# Editing a nanobody against MecI

The target is the methicillin resistance regulatory protein MecI: MNKNFGLSYTEKEIMELLWQSGEPLSFREILDYANDTWKKNWKKQTLNTYLLNMQKAGLIGSERGKVYQVYFPLLTREEHIHNWTRKMVKETFGGSVYSLVAAFTGGERLSEEEAEKLRKLI

The starting binder is a nanobody (VHH): EVQLVESGGGLVQAGGSLRLSCAASGSISDINVEGWYRQAPGKQRVVVASISSSGRIYYSNSVKGRFTISRDNAKNTVYLQMNSLKPEDTAVYYCWLVDYWNNAYWGQGTQVTVSS

The two are predicted to dock like this:
């Protein structure tokens, strides 16, 4: 199972930056962050290719900001993780929440506290 | 495989309205996000409006207040109500959908032309 929520490694880095930012970011802001913080040594064409592909995949949108084009996520982080989790449960556990919990516990009983919390969710 | 078919495009005078429809057929399962893109002549295809899996709606600033996206789950159809149309809205409009596996599906596009 992909530990990056179905994202490539680089897609996850860019998405986490956009989710963490809380505001749309310009191309330059993303490029500078990648090169200054992640030490990627990316040229403009490298980032442009990622952003184009991520737009086509529905991960991000773009629009004209005040001065420059800006990029933003189309799903919140919570939405993305929720959907990925449902996919994982479908693929690995046949859509069975019971099977997921059984696998997680290894056959051991949940504490009464945890069992009560789970009952309230359902 | 999912197939998306748009309808409702056409020629309209500025200030008018159109309603686009996007019917989805085939094996439709778990959807991350769906909505509408448009591509004006010589420009990139850009998102206009979207509905996320939790029902969160996005509108681009250029259409906010004028366009309304909605979904009819019984018909597997997404609509874009476009009011107060401007010549700048002239574009090919694509309906679009991304499933939980991050597969993107696109309609063939429908032309919207707004005359002054």
């Amino acid at each position: 199972m992909n530990k990056n929520f179905g994202l490539s490694y680089t897609e996850k880095e860019i998405m986490e930056l956009l989710w963490q930012s809380g505001e749309p970011l310009s191309f330059r802001e993303i490029l500078d962050y990648a090169n200054d913080t992640w030490k990627k040594n990316w040229k403009k064409q490298t980032l442009n290719t990622y952003l184009l592909n991520m737009q086509k995949a529905g991960l991000i949108g773009s629009e004209r900001g005040k001065v420059y084009q800006v990029y933003f996520p189309l799903l919140t982080r919570e939405e993305h993780i929720h959907n990925w989790t449902r996919k994982m449960v479908k693929e690995t556990f046949g859509g069975s929440v019971y099977s997921l919990v059984a696998a997680f516990t290894g056959g051991e009983r949940l504490s009464e506290e945890e069992a009560e919390k789970l009952r309230k969710l359902i | 495989e999912v197939q998306l078919v748009e309808s409702g495009g056409g020629l309209v005078q500025a200030g008018g309205s159109l309603r686009l429809s996007c019917a989805a057929s085939g094996s439709i399962s778990d959807i991350n996000v769906e909505g509408w893109y448009r591509q004006a002549p010589g420009k990139q295809r850009v998102v206009v409006a979207s509905i996320s899996s939790s029902g969160r709606i996005y509108y681009s600033n250029s259409v906010k207040g004028r366009f309304t996206i909605s979904r009819d789950n019984a018909k597997n159809t997404v609509y874009l109500q476009m009011n107060s149309l401007k010549p700048e809205d002239t574009a090919v409009y694509y309906c679009w959908l991304v499933d939980y596996w991050n597969n993107a599906y696109w309609g063939q596009g429908t032309q919207v032309t707004v005359s002054s």

The site on MecI combines a small hydrophobic patch (A57, G58, F72, L74 and L75), a nearby strand carrying E63, and a polar helix presenting E79, N83, R86, K87, K90 and E91. The binder's CDR loops reach both patch and helix, while its framework residue V47 rests on target F72 and L74. Numbering is sequential along each chain and follows no antibody scheme.

All the complexes here are computed models, and every binding outcome is a prediction drawn from them, not a measurement.

## Variant 1: D30E and S54K

D30E with S54K is predicted to weaken binding relative to the starting design. Binder D30 in CDR1 forms a salt bridge with target K90, and S54 in CDR2 hydrogen-bonds to target E79. Glutamate keeps the charge and lysine could pair with E79, but both are longer and may fit the spacing poorly. The variant has no reliable modelled placement, so its new contacts are unknown.

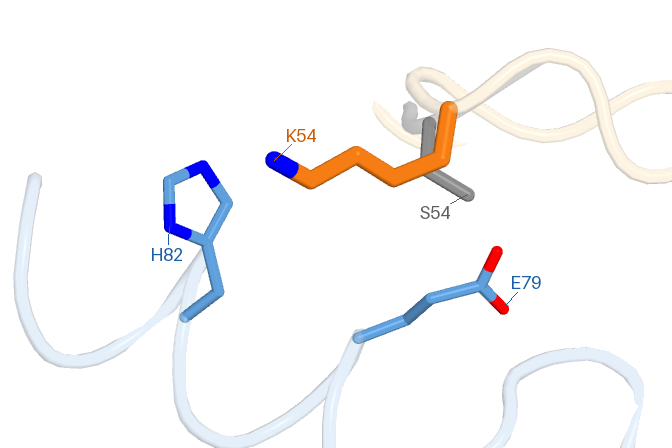
Binder edit S54K near target E79 and H82, with the old side chain gray, the new one orange and target residues blue. In every panel, a dashed line is a polar contact in that particular model; the discussion ignores those that don't recur across predictions.

## Variant 2: S54P and Y100A

With S54P and Y100A, predicted binding is much weaker. Binder Y100 in CDR3 lies along target N83, R86 and K87 and hydrogen-bonds to N83. Alanine cannot span that surface, and proline removes the hydroxyl that binder S54 offers target E79. Either loss could explain why the binder finds no clear position.

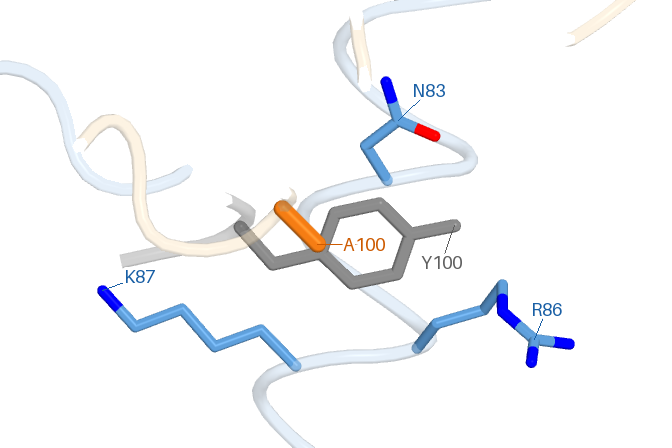
Binder edit Y100A beside target N83, R86 and K87.

## Variant 3: S50D and S53N

S50D and S53N, both in CDR2, are computed to be strongly unfavorable together. Binder S50 only grazes target L74, while S53 hydrogen-bonds to target N83. A charge beside leucine may be costly, and asparagine may overreach the serine's bond, but the modelled complex is too uncertain to show either effect.

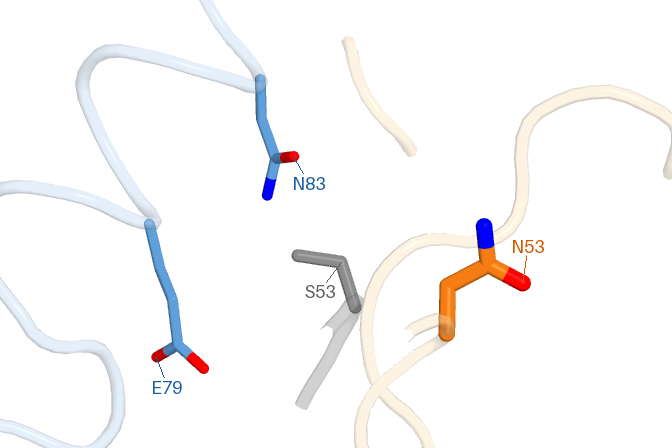
Binder edit S53N near target E79 and N83, with the variant laid onto the earlier design's pose.

## Variant 4: S50L and S52P

The modelled interaction gets much weaker with S50L and S52P. Leucine at binder position 50 might suit target L74 chemically, yet it needs more room than serine. Proline removes the hydrogen bond from binder S52 to target E79 and restricts the CDR2 backbone. No trustworthy arrangement emerges, leaving crowding and loop distortion as possibilities.

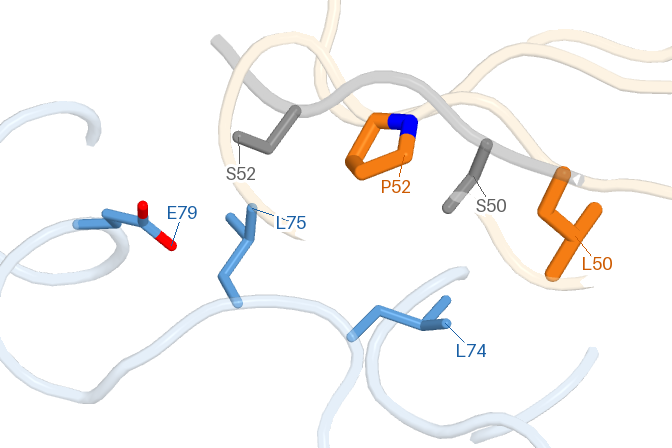
Binder edits S52P and S50L beside target L74, L75 and E79.

## Variant 5: N32P and S50N

N32P with S50N is predicted to weaken binding greatly. Binder N32 in CDR1 touches target L75 and hydrogen-bonds to N83, a bond that proline's side chain cannot make. Binder position 50 again grows beside target L74. The variant cannot be placed with confidence, and the two effects cannot be separated.

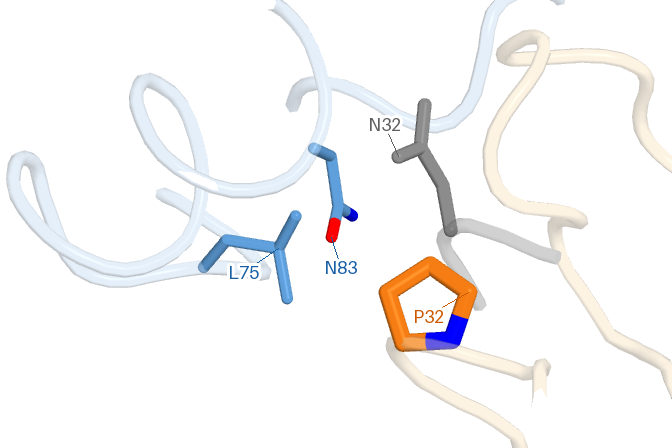
Binder edit N32P beside target L75 and N83.

## Variant 6: N32T and V98M

Predicted binding is weaker with N32T and V98M, so the starting design remains the best so far. Threonine may be too short to replace binder N32 against target N83. In CDR3, V98 sits against target A57, where the longer methionine may not fit. Both ideas are inferences, since the new contacts are unresolved.

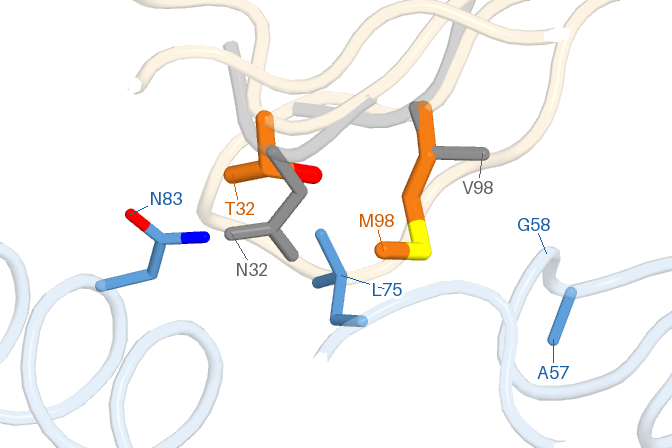
Binder edits V98M and N32T near target A57, G58, L75 and N83.

## Variant 7: S52V and A104D

S52V with A104D is predicted to strengthen binding. Binder position 52 trades its hydrogen bond to target E79 for packing against L75, a natural partner for valine. In CDR3, D104 only skims target K56, as alanine did, although their opposite charges may help.

Elsewhere, binder V33 now meets target G58, N61 packs against target E63, and W96 hydrogen-bonds to the backbone of target K56. Binder N32, R56 and W96 lose packing against target L75, T76 and L74, respectively. The gain may reflect this wider resettling. Both edits are carried forward.

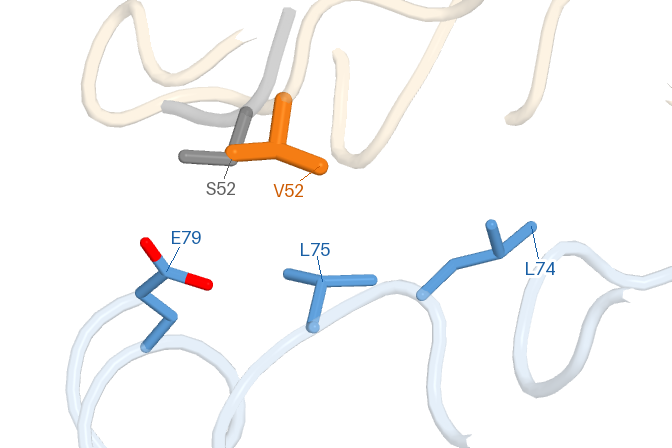
Binder edit S52V beside target L74, L75 and E79.

## Variant 8: S53K and Y58F

Adding S53K and Y58F to the best design so far is computed to be unfavorable. Binder K53 gives up the serine's hydrogen bond to target N83 and lies against R86, another positive residue. Binder F58, also in CDR2, loses the tyrosine's bond to target E63, keeps F72 and adds L74.

Binder D30 gains a salt bridge to target R86 but stops packing against K90, and binder S54 loses its hold on target E79. New packing by binder N32 and V47 apparently does not compensate. Neither edit can be blamed alone, and the pair is set aside.

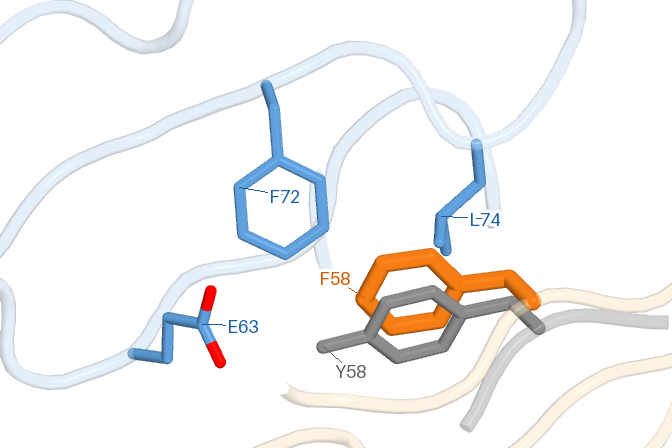
Binder edit Y58F beside target E63, F72 and L74.

## Variant 9: S54R and R56G

S54R and R56G make the modelled interaction much weaker. Binder R56 in CDR2 forms a salt bridge with target E79 and hydrogen-bonds to the backbone of L74. Glycine removes that side chain and loosens the loop. An arginine in place of binder S54, itself a partner of target E79, does not appear to substitute, and no dependable complex results.

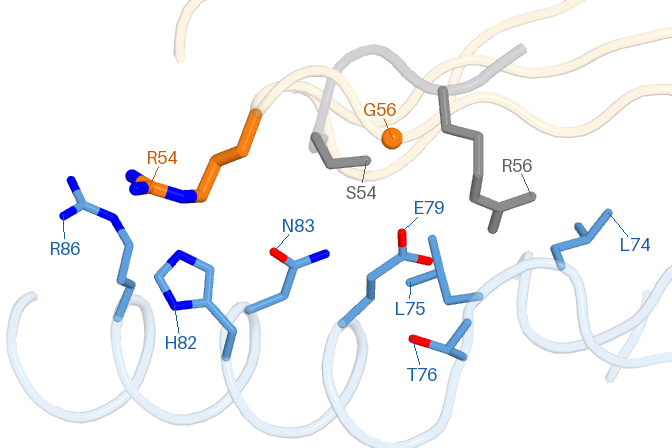
Binder edits S54R and R56G near target L74, T76, E79 and their neighbors.

## Variant 10: S54N and V98I

With S54N and V98I, predicted binding is far weaker. Both edits keep the general chemistry but add bulk, one where binder S54 meets target E79 and the other where V98 meets target A57. Space may be tight at either spot, though the binder's position is too doubtful to tell.

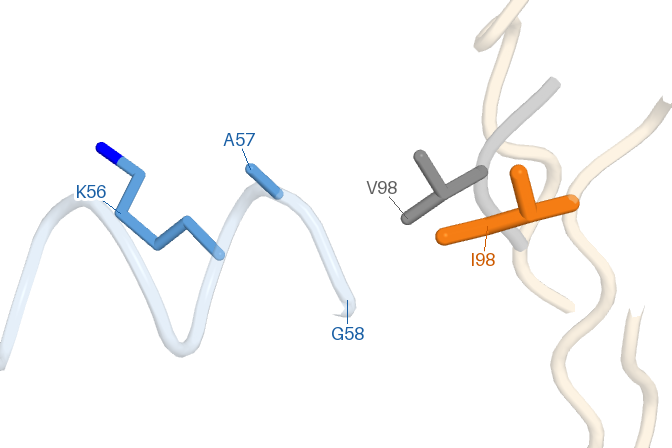
Binder edit V98I beside target K56, A57 and G58.

## Variant 11: S54N and R56E

Pairing S54N with R56E is computed to be highly unfavorable. Both original binder residues engage target E79. Glutamate at position 56 would replace attraction with repulsion, and it cannot donate the arginine's hydrogen bond to the backbone of target L74. That plausibly explains the lack of a settled pose, though S54N may contribute.

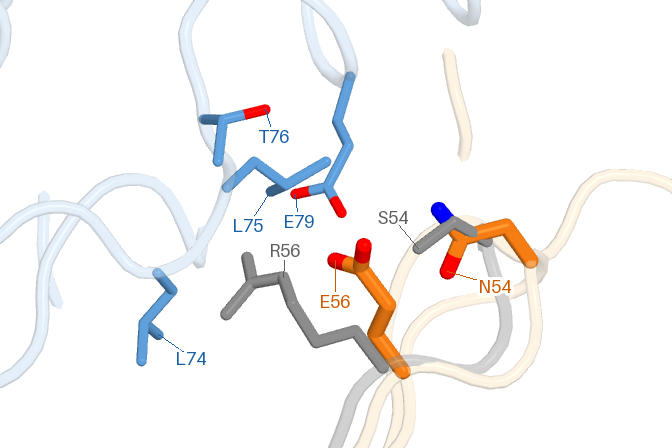
Binder edits R56E and S54N near target L74, L75, T76 and E79, with the variant superimposed on the earlier design's pose.

## Variant 12: N32Y and V52S

N32Y with V52S is predicted to weaken binding sharply. Tyrosine puts a large ring where binder N32 hydrogen-bonds to target N83, and serine gives up the valine that contacts target L75. The variant has no convincing placement. Because the starting design docks with S52, suspicion leans toward the tyrosine, although it is not tested alone.

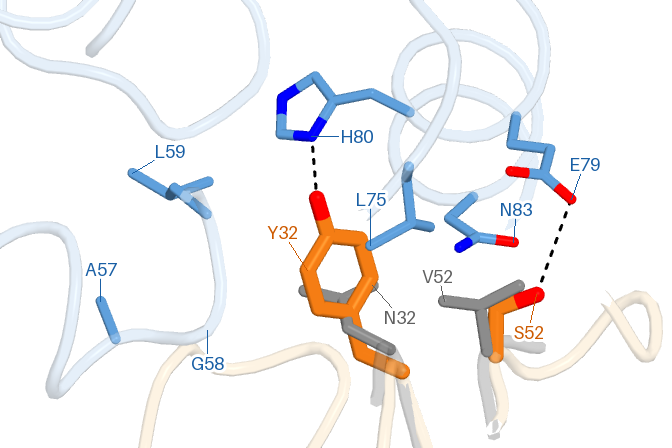
Binder edits N32Y and V52S near target G58, L75, E79, N83 and their neighbors.

## Variant 13: Y58F and Y100E

The modelled interaction gets stronger with Y58F and Y100E. Binder F58 loses the hydrogen bond to target E63 but lies against both F72 and L74, hydrophobic partners suited to a plain ring. Binder E100 leaves the tyrosine's contacts with target N83, R86 and K87 and forms a salt bridge with K90. An acid plausibly suits this basic stretch of helix.

Binder V47 gains packing against target F72 and L74, and N32 now touches target N83 without a hydrogen bond. Binder S54 loses its bond to target E79, and D30 its packing against target K90. Both edits are carried forward and share the credit.

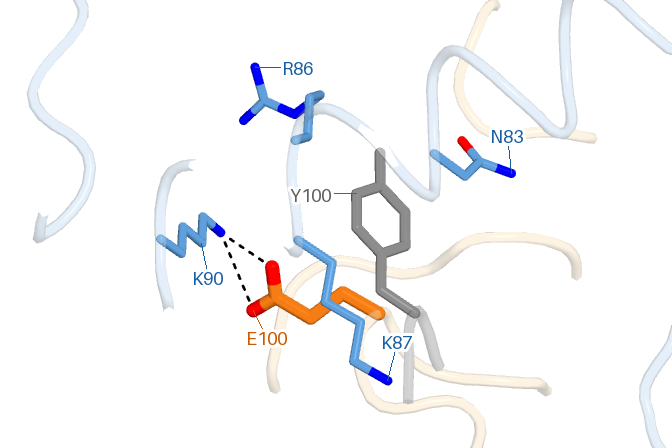
Binder edit Y100E beside target N83, R86, K87 and K90.

## Variant 14: V52I and V98T

V52I and V98T leave predicted binding much weaker than in the best design so far. Isoleucine enlarges the binder side chain resting on target L75, while threonine brings a hydroxyl to the nonpolar contact with target A57. Crowding or buried polarity may be responsible, but no reliable structure shows why such small changes cost so much.

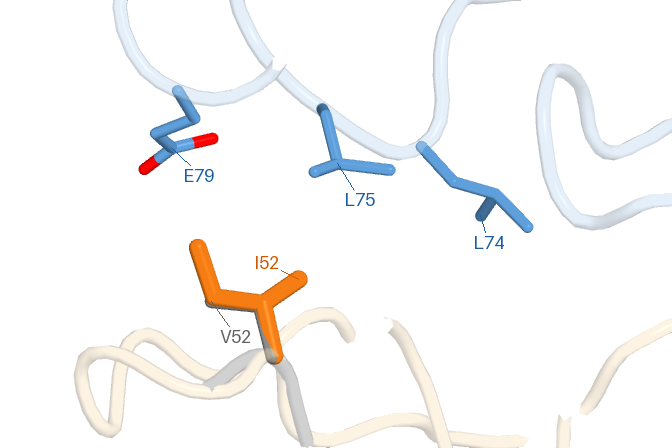
Binder edit V52I beside target L74, L75 and E79.

## Variant 15: V33T and V98A

The combination of V33T and V98A is computed to be very unfavorable. Binder V33 in CDR1 and V98 cover target G58 and A57, respectively. Making one polar and shortening the other may spoil the close fit over these small residues. The resulting contacts cannot be read with confidence.

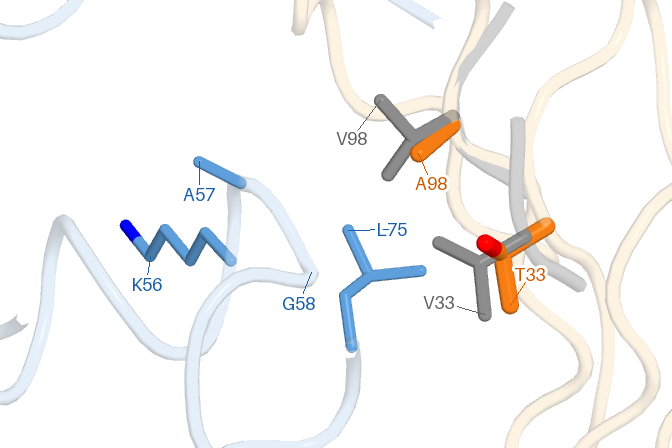
Binder edits V98A and V33T near target K56, A57, G58 and L75, with the variant overlaid on the earlier design's pose.

## Variant 16: R56L and W96I

With R56L and W96I, the modelled interaction gets far weaker. Binder R56 engages target E79 and the backbone of L74, while W96 in CDR3 covers target G58 and bonds to the backbone of K56. Neither replacement side chain can donate a hydrogen bond, which may be why the binder has no well-defined position.

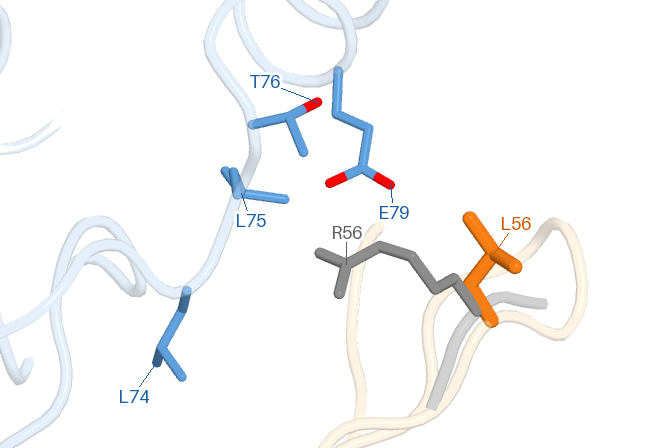
Binder edit R56L near target L74, L75, T76 and E79, with the variant laid onto the earlier design's pose.

## Variant 17: V33I and S53K

V33I with S53K is predicted to strengthen binding, and both edits are kept. Binder position 33 shifts from target G58 to L74, where the longer isoleucine finds a hydrophobic side chain. Binder K53 preserves the serine's hydrogen bond to target N83, despite lying near the like-charged R86.

In variant 8, K53 lacks that bond. The value of lysine here may therefore depend on its surroundings, or I33 may supply the gain.

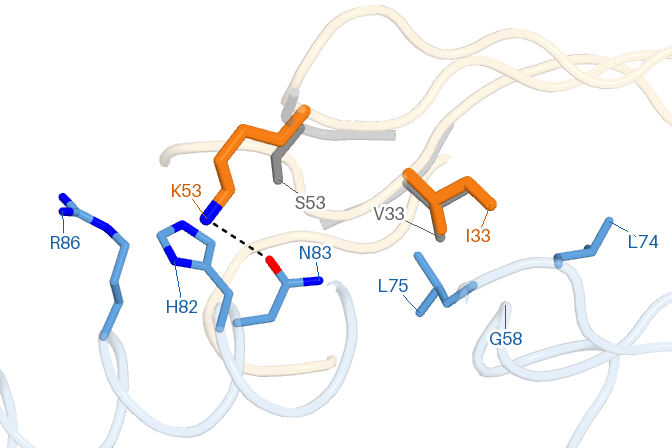
Binder edits S53K and V33I near target G58, L74, N83, R86 and their neighbors.

## The resulting design

The best design overall is variant 17: EVQLVESGGGLVQAGGSLRLSCAASGSISDINIEGWYRQAPGKQRVVVASIVKSGRIFYSNSVKGRFTISRDNAKNTVYLQMNSLKPEDTAVYYCWLVDEWNNDYWGQGTQVTVSS

It carries V33I, S52V, S53K, Y58F, Y100E and A104D. Its predicted binding is far stronger than that of the starting design, and its interface is modelled with confidence.

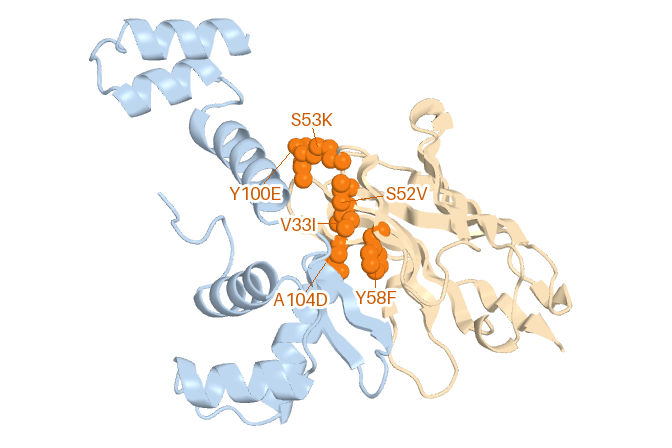
The whole final complex, with the target pale blue, the binder pale orange and side chains that differ from the start as orange spheres.

## What MecI wants from a binder

The predictions favor nonpolar cover for target F72, L74 and L75, supplied by binder I33, V47, V52 and F58. Along the target's polar helix, they favor complementary partners: acids at binder positions 30 and 100 for K90, arginine at 56 for E79, and a hydrogen-bonding side chain at 53 for N83. Binder W101 adds a broad ring against target K87, K90 and E91. Target K56, A57 and G58 are covered by binder W96, V98, D104 and W106.

The predictions disfavor every variant that replaces binder N32, S50, S54, R56, W96 or V98, including all that put proline into a CDR. Because edits come in pairs, these positions are not individually shown to be essential. Still, the computed pattern favors keeping small serines at 50 and 54, asparagine at 32, a compact valine at 98, and the arginine and tryptophan at 56 and 96 that hydrogen-bond to the target's backbone.